# Shaping a minibinder for a DinB-like protein

Target, a DinB-like domain-containing protein from Deinococcus koreensis: MPAPLPSGSPQVPGTRPDTGPAAALAHELGALEAHLRTRQADWQRPQPGRAWSPAQEAEHVILIGEAGRRAIRLLLSERELRPLPHVPGTLREGRRQAPEFAQPGEAGLAWGELETAWAAHRAALLELAAGVHDRPGRTLWHPFLGEIGAVAWLNSLTAHVRHHRELLEAGARA

Starting binder, 76 residues: MSEEEEDEEELVLDMLSIQPPFGPVFNEEEYKEKLKEAKELLEKFKKALGLSPETYKKILKKIKKIMREKLKRRSR

Structure prediction before any mutation:
Amino acid sequence: MPAPLPSGSPQVPGTRPDTGPAAALAHELGALEAHLRTRQADWQRPQPGRAWSPAQEAEHVILIGEAGRRAIRLLLSERELRPLPHVPGTLREGRRQAPEFAQPGEAGLAWGELETAWAAHRAALLELAAGVHDRPGRTLWHPFLGEIGAVAWLNSLTAHVRHHRELLEAGARA
Amino acid sequence: MSEEEEDEEELVLDMLSIQPPFGPVFNEEEYKEKLKEAKELLEKFKKALGLSPETYKKILKKIKKIMREKLKRRSR
């Protein structure tokens, strides 16, 4: 059971803000945000060799992050969790495919709309991350990672943000 | 009603959208087939999570809306 984050009190066991999963997530969210601010000139233009524009990549990251945030909130809650049907993720030529819920709109969000959605998402995700910890016996099915707990779910989001940042950076150099 | 209940409903929709029921829909026959598959999966989630009839209908309505939009897009 995590304690509330106290002013001047010892760190909550299991997670340290400066070195733990929350810090890794904050780093990658910050790095992605910084990169996105450099992409306004080609914001809605498809990237070389990819179907998605920077706008679409960013929207996709938000959609996946919100799904993960829902899963983590359930894992941290007192709600009874029963095993979900094991619906596996889709691979195409060895690459993970974005599920339908995470497909960005055809045009992608305009910069102002994305900036607003991103700020809300980042704030909500970081607030959740500050209290993330594993609870005994509490897991939820991840389409690619199997039954995993809250910390692994959060780490999967960090890895996903990093992955798409790297894709965007590569697209910017092409 | 509660945030947890809403999170659970959306998680069900997230998981249903990963697999074939939400793949490409090119025609009415494919829509019917995929809708049948989606209902079968939704029944598994209903059993696993104890979804109320109201929640089941709500999710099914969202599934149908998504699939009809995909059919309209592809038929153009």

The target site combined basic side chains (Arg70, Arg73, Arg79), a nonpolar surface (Leu74, Leu84, Pro85, Val87, Pro143) and a loop carrying Glu100 and Phe101. Each binder mutant was built from, and compared with, the best design so far, called the incumbent. All structures and effects on binding were computed, and none was tested experimentally.

## 1. Phe45→Val, Arg73→Tyr

Binder Phe45, in helix 2, rested on target Leu84, Pro85 and Val87, while binder Arg73 paired with target Glu106. With both replaced, the complex was predicted to be less stable. No reliable binding pose emerged. Valine may have been too small to cover the nonpolar patch, although the removed charge could also have mattered.

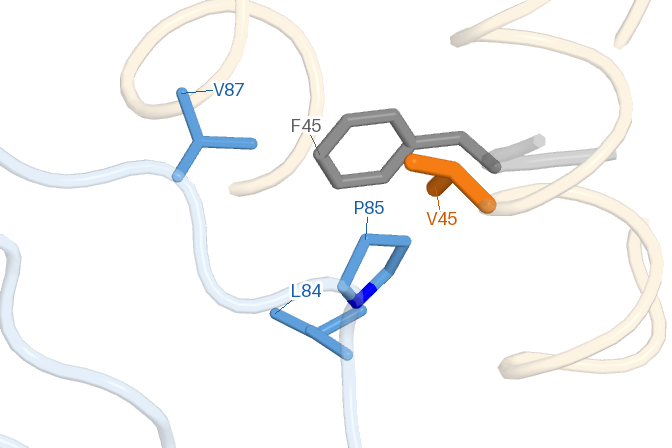
Phe45→Val beside target Leu84, Pro85 and Val87, with the old side chain gray, the new one orange and target residues blue. These views use one predicted model apiece and draw its polar contacts as dashes; the text counts only contacts that most of the models share.

## 2. Asp7→Gly, Ala48→Gly, Ile66→Leu, Lys70→Arg

Binder Asp7 formed a salt bridge with target Arg73, and the backbone of Ala48 hydrogen-bonded to target Arg82. Binder Lys70 paired with target Glu100, which Ile66 only grazed. Our calculations indicated that these replacements disfavored complex formation. The mutant could not be placed with confidence, leaving the cause unresolved.

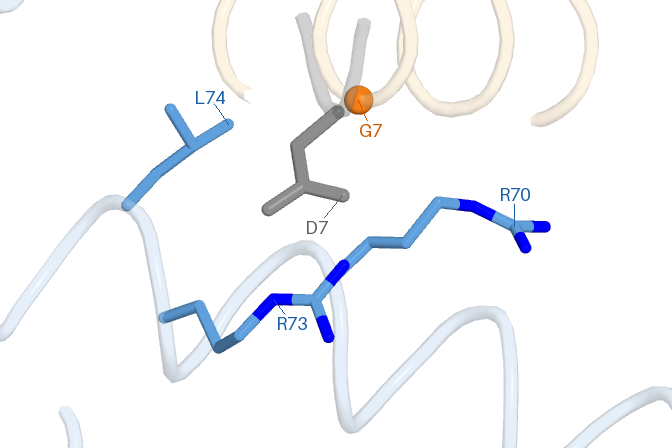
Asp7→Gly, overlaid on the incumbent's pose, near target Arg70, Arg73 and Leu74.

## 3. Glu5→Gln, Leu11→Lys

In binder helix 1, Glu5 brushed target Arg79, and Leu11 nestled against target Leu74, Leu84 and Leu140. Here the pair lowered predicted binding. The new contacts were uncertain, but burying a charge among three leucines would plausibly be costly.

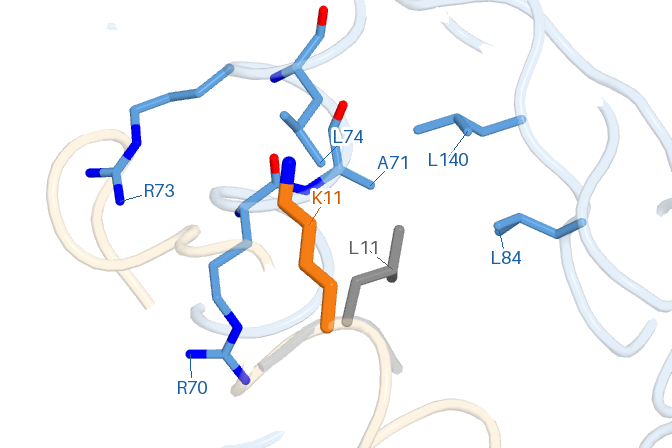
Leu11→Lys, overlaid on the incumbent's pose, among target Leu74, Leu84 and Leu140.

## 4. Asp7→Tyr, Asp14→Phe, Ser17→Tyr, Lys70→Tyr

Binder Asp7, Asp14 and Lys70 formed salt bridges with target Arg73, Arg70 and Glu100, respectively, and Ser17 hydrogen-bonded to the target backbone at Glu100 and Phe101. With four new aromatics, the modeled complex was less stable. Its geometry was unclear; trading charged pairs for bulky rings probably suited this polar region poorly.

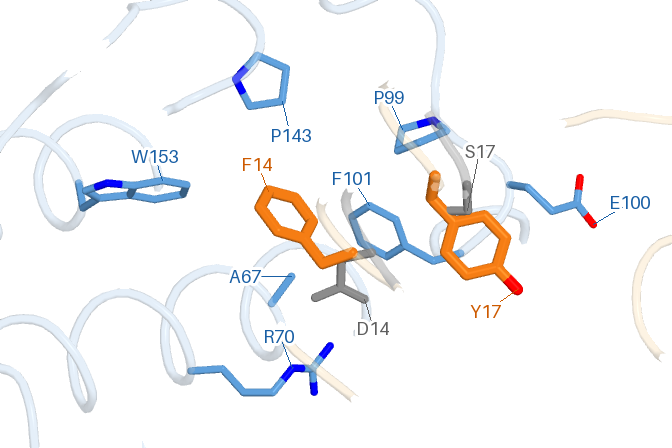
Ser17→Tyr and Asp14→Phe, overlaid on the incumbent's pose, near target Arg70, Glu100 and Phe101.

## 5. Glu8→Met

Binder Glu8, in helix 1, lay against target Leu74 and formed a salt bridge with target Arg79. Our calculations indicated that methionine favored complex formation, and this mutant became the incumbent. Met8 touched both residues without the bridge, suggesting that nonpolar packing was worth more here than charge. Elsewhere, binder Ala48 gained contact with target Leu84, while binder Leu11 lost target Leu140.

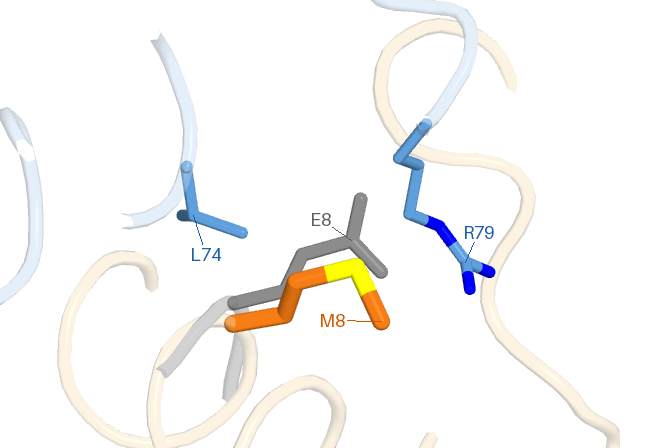
Glu8→Met beside target Leu74 and Arg79.

## 6. Asp7→Ser, Ala48→Gly

Binder Asp7 touched target Arg70 and Leu74 and paired with target Arg73. Binder Ala48 leaned on target Arg82 and Leu84. Here the replacements raised predicted binding, and both were carried forward.

Ser7 made only marginal contact, while Gly48 kept a backbone hydrogen bond to target Arg82, and binder Leu49 reached target Leu74. Smaller side chains may have let the helices settle differently, but the contacts did not clearly explain the gain.

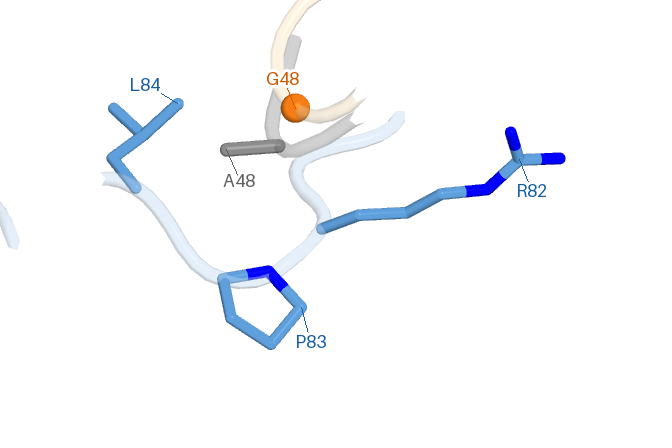
Ala48→Gly beside target Arg82, Pro83 and Leu84.

## 7. Leu11→Ile, Asp14→Tyr, Leu41→Ile, Leu49→Trp

Binder Leu11 and Leu49 both touched target Leu74, Leu41 met target Pro85, and Asp14 paired with target Arg70. Given these replacements, the complex was expected to be far less stable. No dependable pose was found. Loss of the salt bridge and crowding by tryptophan were both plausible causes.

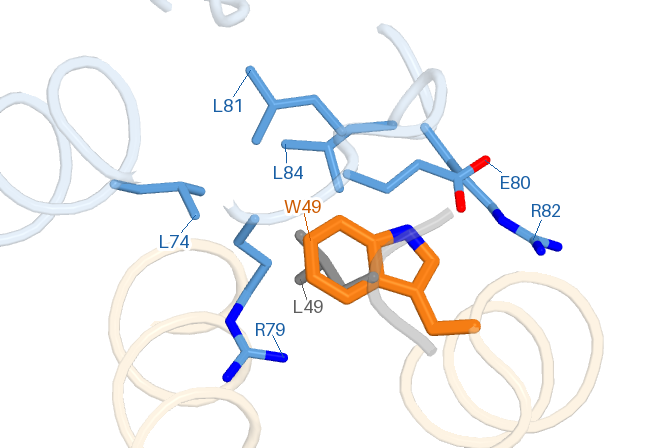
Leu49→Trp near target Leu74, Arg79, Arg82 and Leu84.

## 8. Glu10→Gln, Leu11→Gln

Both binder residues lay against target Arg70, and Leu11 also met target Leu74. Our calculations indicated that the two glutamines strongly disfavored complex formation. The interface could not be resolved. As in mutant 3, a polar residue at position 11 was suspect, but both mutants also removed an acid.

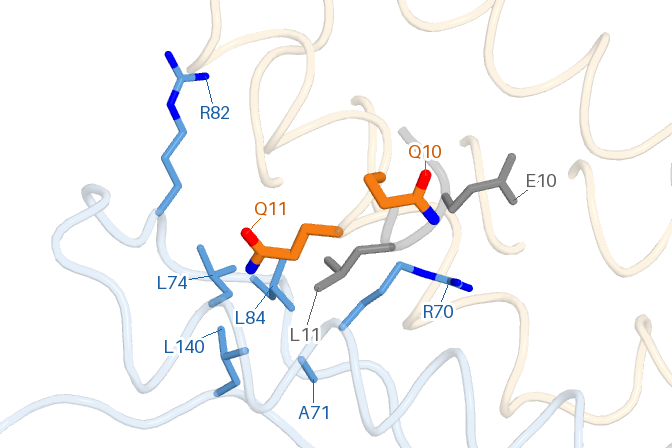
Leu11→Gln and Glu10→Gln near target Arg70, Leu74 and Leu84.

## 9. Ser7→Asp, Glu10→Asn, Asp14→Glu, Gln19→Ala

Binder Ser7 grazed target Arg70 and Arg73, while Glu10 touched target Arg70 and Asp14 paired with it. Gln19, in a binder loop, hydrogen-bonded to the backbone of target Pro88. Here the set raised predicted binding, giving a new incumbent.

Asp7 restored the salt bridge to target Arg73, Asn10 and Glu14 kept their predecessors' contacts, and Ala19 gave up the hydrogen bond. Binder Leu11 and Leu49 lost contact with target Leu74. The restored bridge or glutamate's longer reach may have helped, but neither was tested alone.

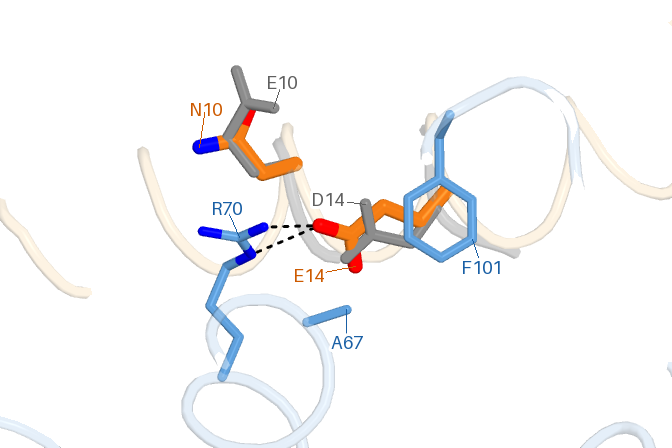
Asp14→Glu and Glu10→Asn beside target Ala67, Arg70 and Phe101.

## 10. Glu4→Asp, Glu14→Lys, Leu49→Glu, Leu51→Met

Binder Glu4 and Glu14 paired with target Arg79 and Arg70, respectively; Leu49 rested on target Leu84, and Leu51 skimmed target Arg79. With these replacements, the complex was predicted to be much less stable. Its arrangement was uncertain. Lys14 probably repelled target Arg70, and Glu49 may have brought charge against a nonpolar surface.

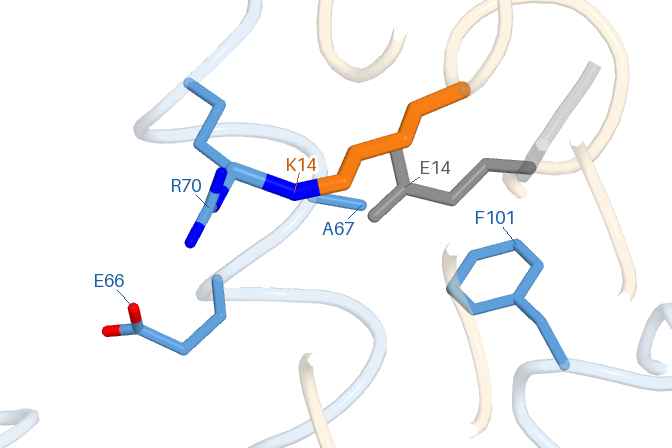
Glu14→Lys near target Glu66, Ala67, Arg70 and Phe101.

## 11. Lys70→Ala

Binder Lys70, in helix 3, formed a salt bridge with target Glu100. Our calculations indicated that alanine strongly disfavored complex formation. Ala70 made no lasting contact with the target. Because this replacement came alone, it suggested that the bridge was an important anchor for helix 3.

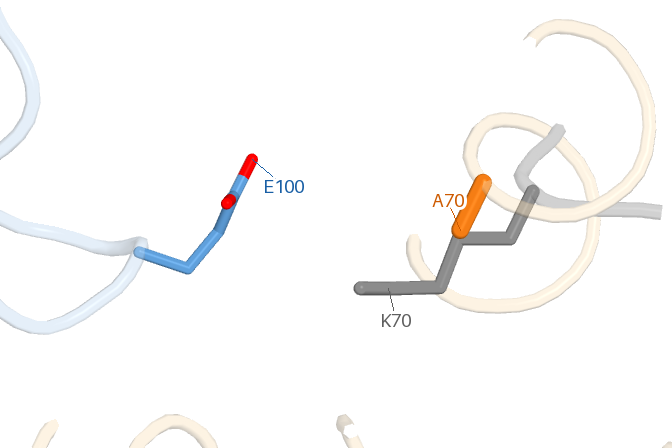
Lys70→Ala opposite target Glu100.

## 12. Phe22→Leu

Phe22, in a binder loop, scarcely reached target Glu100. Here leucine kept predicted binding about steady, and the incumbent stayed. Leu22 had no persistent target contact, consistent with a peripheral position.

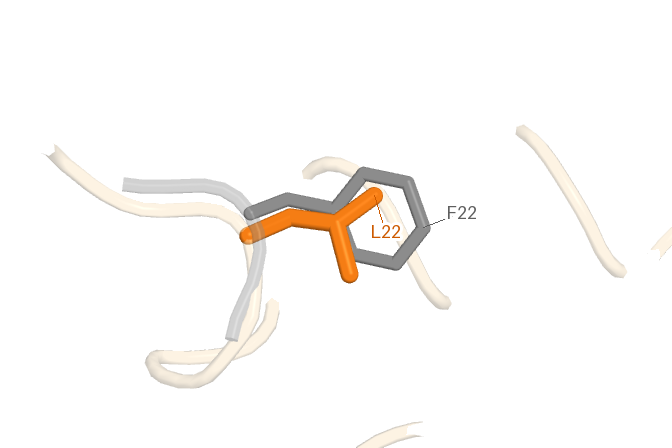
Phe22→Leu, with no target residue near enough to be drawn.

## 13. Gly48→Trp

Binder Gly48, in helix 2, shared a backbone hydrogen bond with target Arg82. Once the binder acquired tryptophan, the modeled complex was far less stable. No convincing pose remained. The close approach of the two backbones apparently left room for glycine or alanine, but not for a large ring.

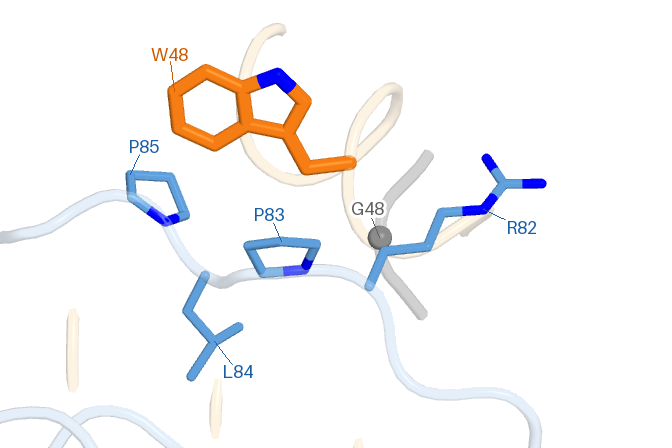
Gly48→Trp beside target Arg82, Pro83, Leu84 and Pro85.

## 14. Met8→Asp, Leu16→Ile

Binder Met8 lay against target Leu74 and Arg79, whereas Leu16 had no regular partner on the target. Our calculations indicated that the pair disfavored complex formation. Asp8 formed a salt bridge with target Arg79 but lost the packing, and binder Glu5 and Gly50 lost their bonds to that arginine. Ile16 stayed out of contact. This echoed the preference for packing in mutant 5, although isoleucine might also have weakened the helix.

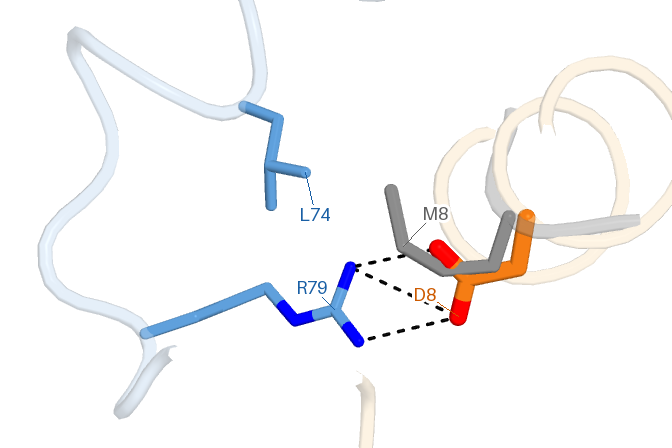
Met8→Asp beside target Leu74 and Arg79.

## 15. Met8→Phe, Asn10→Gln, Glu14→Leu, Ser17→Trp

Along binder helix 1, Met8 touched target Leu74 and Arg79, Asn10 and Glu14 engaged target Arg70, and Ser17 now only brushed target Glu100 and Phe101. Here the replacements sharply lowered predicted binding. The mutant had no trustworthy pose. Losing the acid at position 14 was one likely cause, and added bulk another.

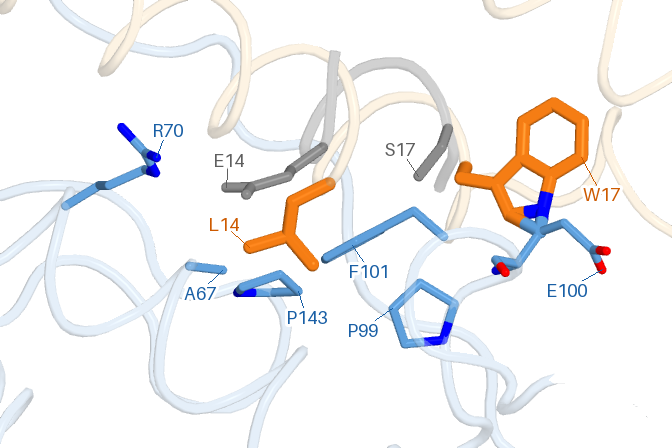
Glu14→Leu and Ser17→Trp near target Arg70, Glu100 and Phe101.

## The best design and what the target favored

Mutant 9 was the best overall: MSEEEEDMENLVLEMLSIAPPFGPVFNEEEYKEKLKEAKELLEKFKKGLGLSPETYKKILKKIKKIMREKLKRRSR

It carried Glu8→Met, Glu10→Asn, Asp14→Glu, Gln19→Ala and Ala48→Gly, with position 7 back at aspartate. Its interface was modeled confidently, and its predicted binding was far better than the starting design's.

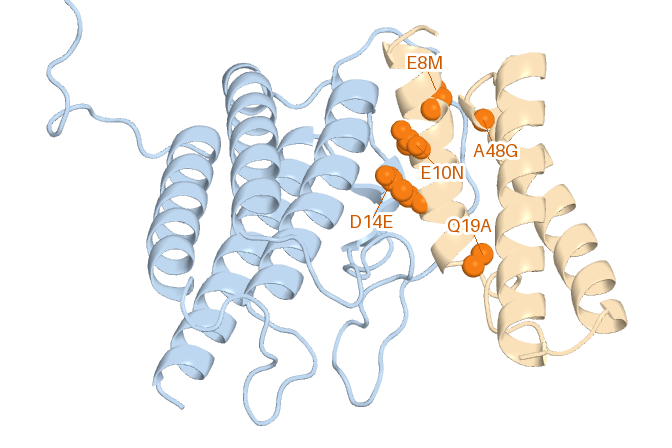
The final complex, with the target pale blue, the binder pale orange and side chains that differ from the start as orange spheres.

The predictions favored nonpolar packing bordered by complementary charges. The clearest evidence came from single replacements in the binder: methionine at 8 against target Leu74 and Arg79, lysine at 70 opposite target Glu100, and a small residue at 48 beside target Arg82. Contacts and combined replacements gave more tentative support to acids at binder positions 4, 7 and especially 14, facing the target's arginines. They also supported keeping binder Leu11, with Met15, Ile18, Phe45 and Leu49 covering the target's nonpolar loop residues.

The models argued against removing the lysine at binder position 70, crowding 48 or placing an acid at 8. Less conclusively, they also disfavored losing the acid at 14, making 11 polar and loading helix 1 with aromatic rings.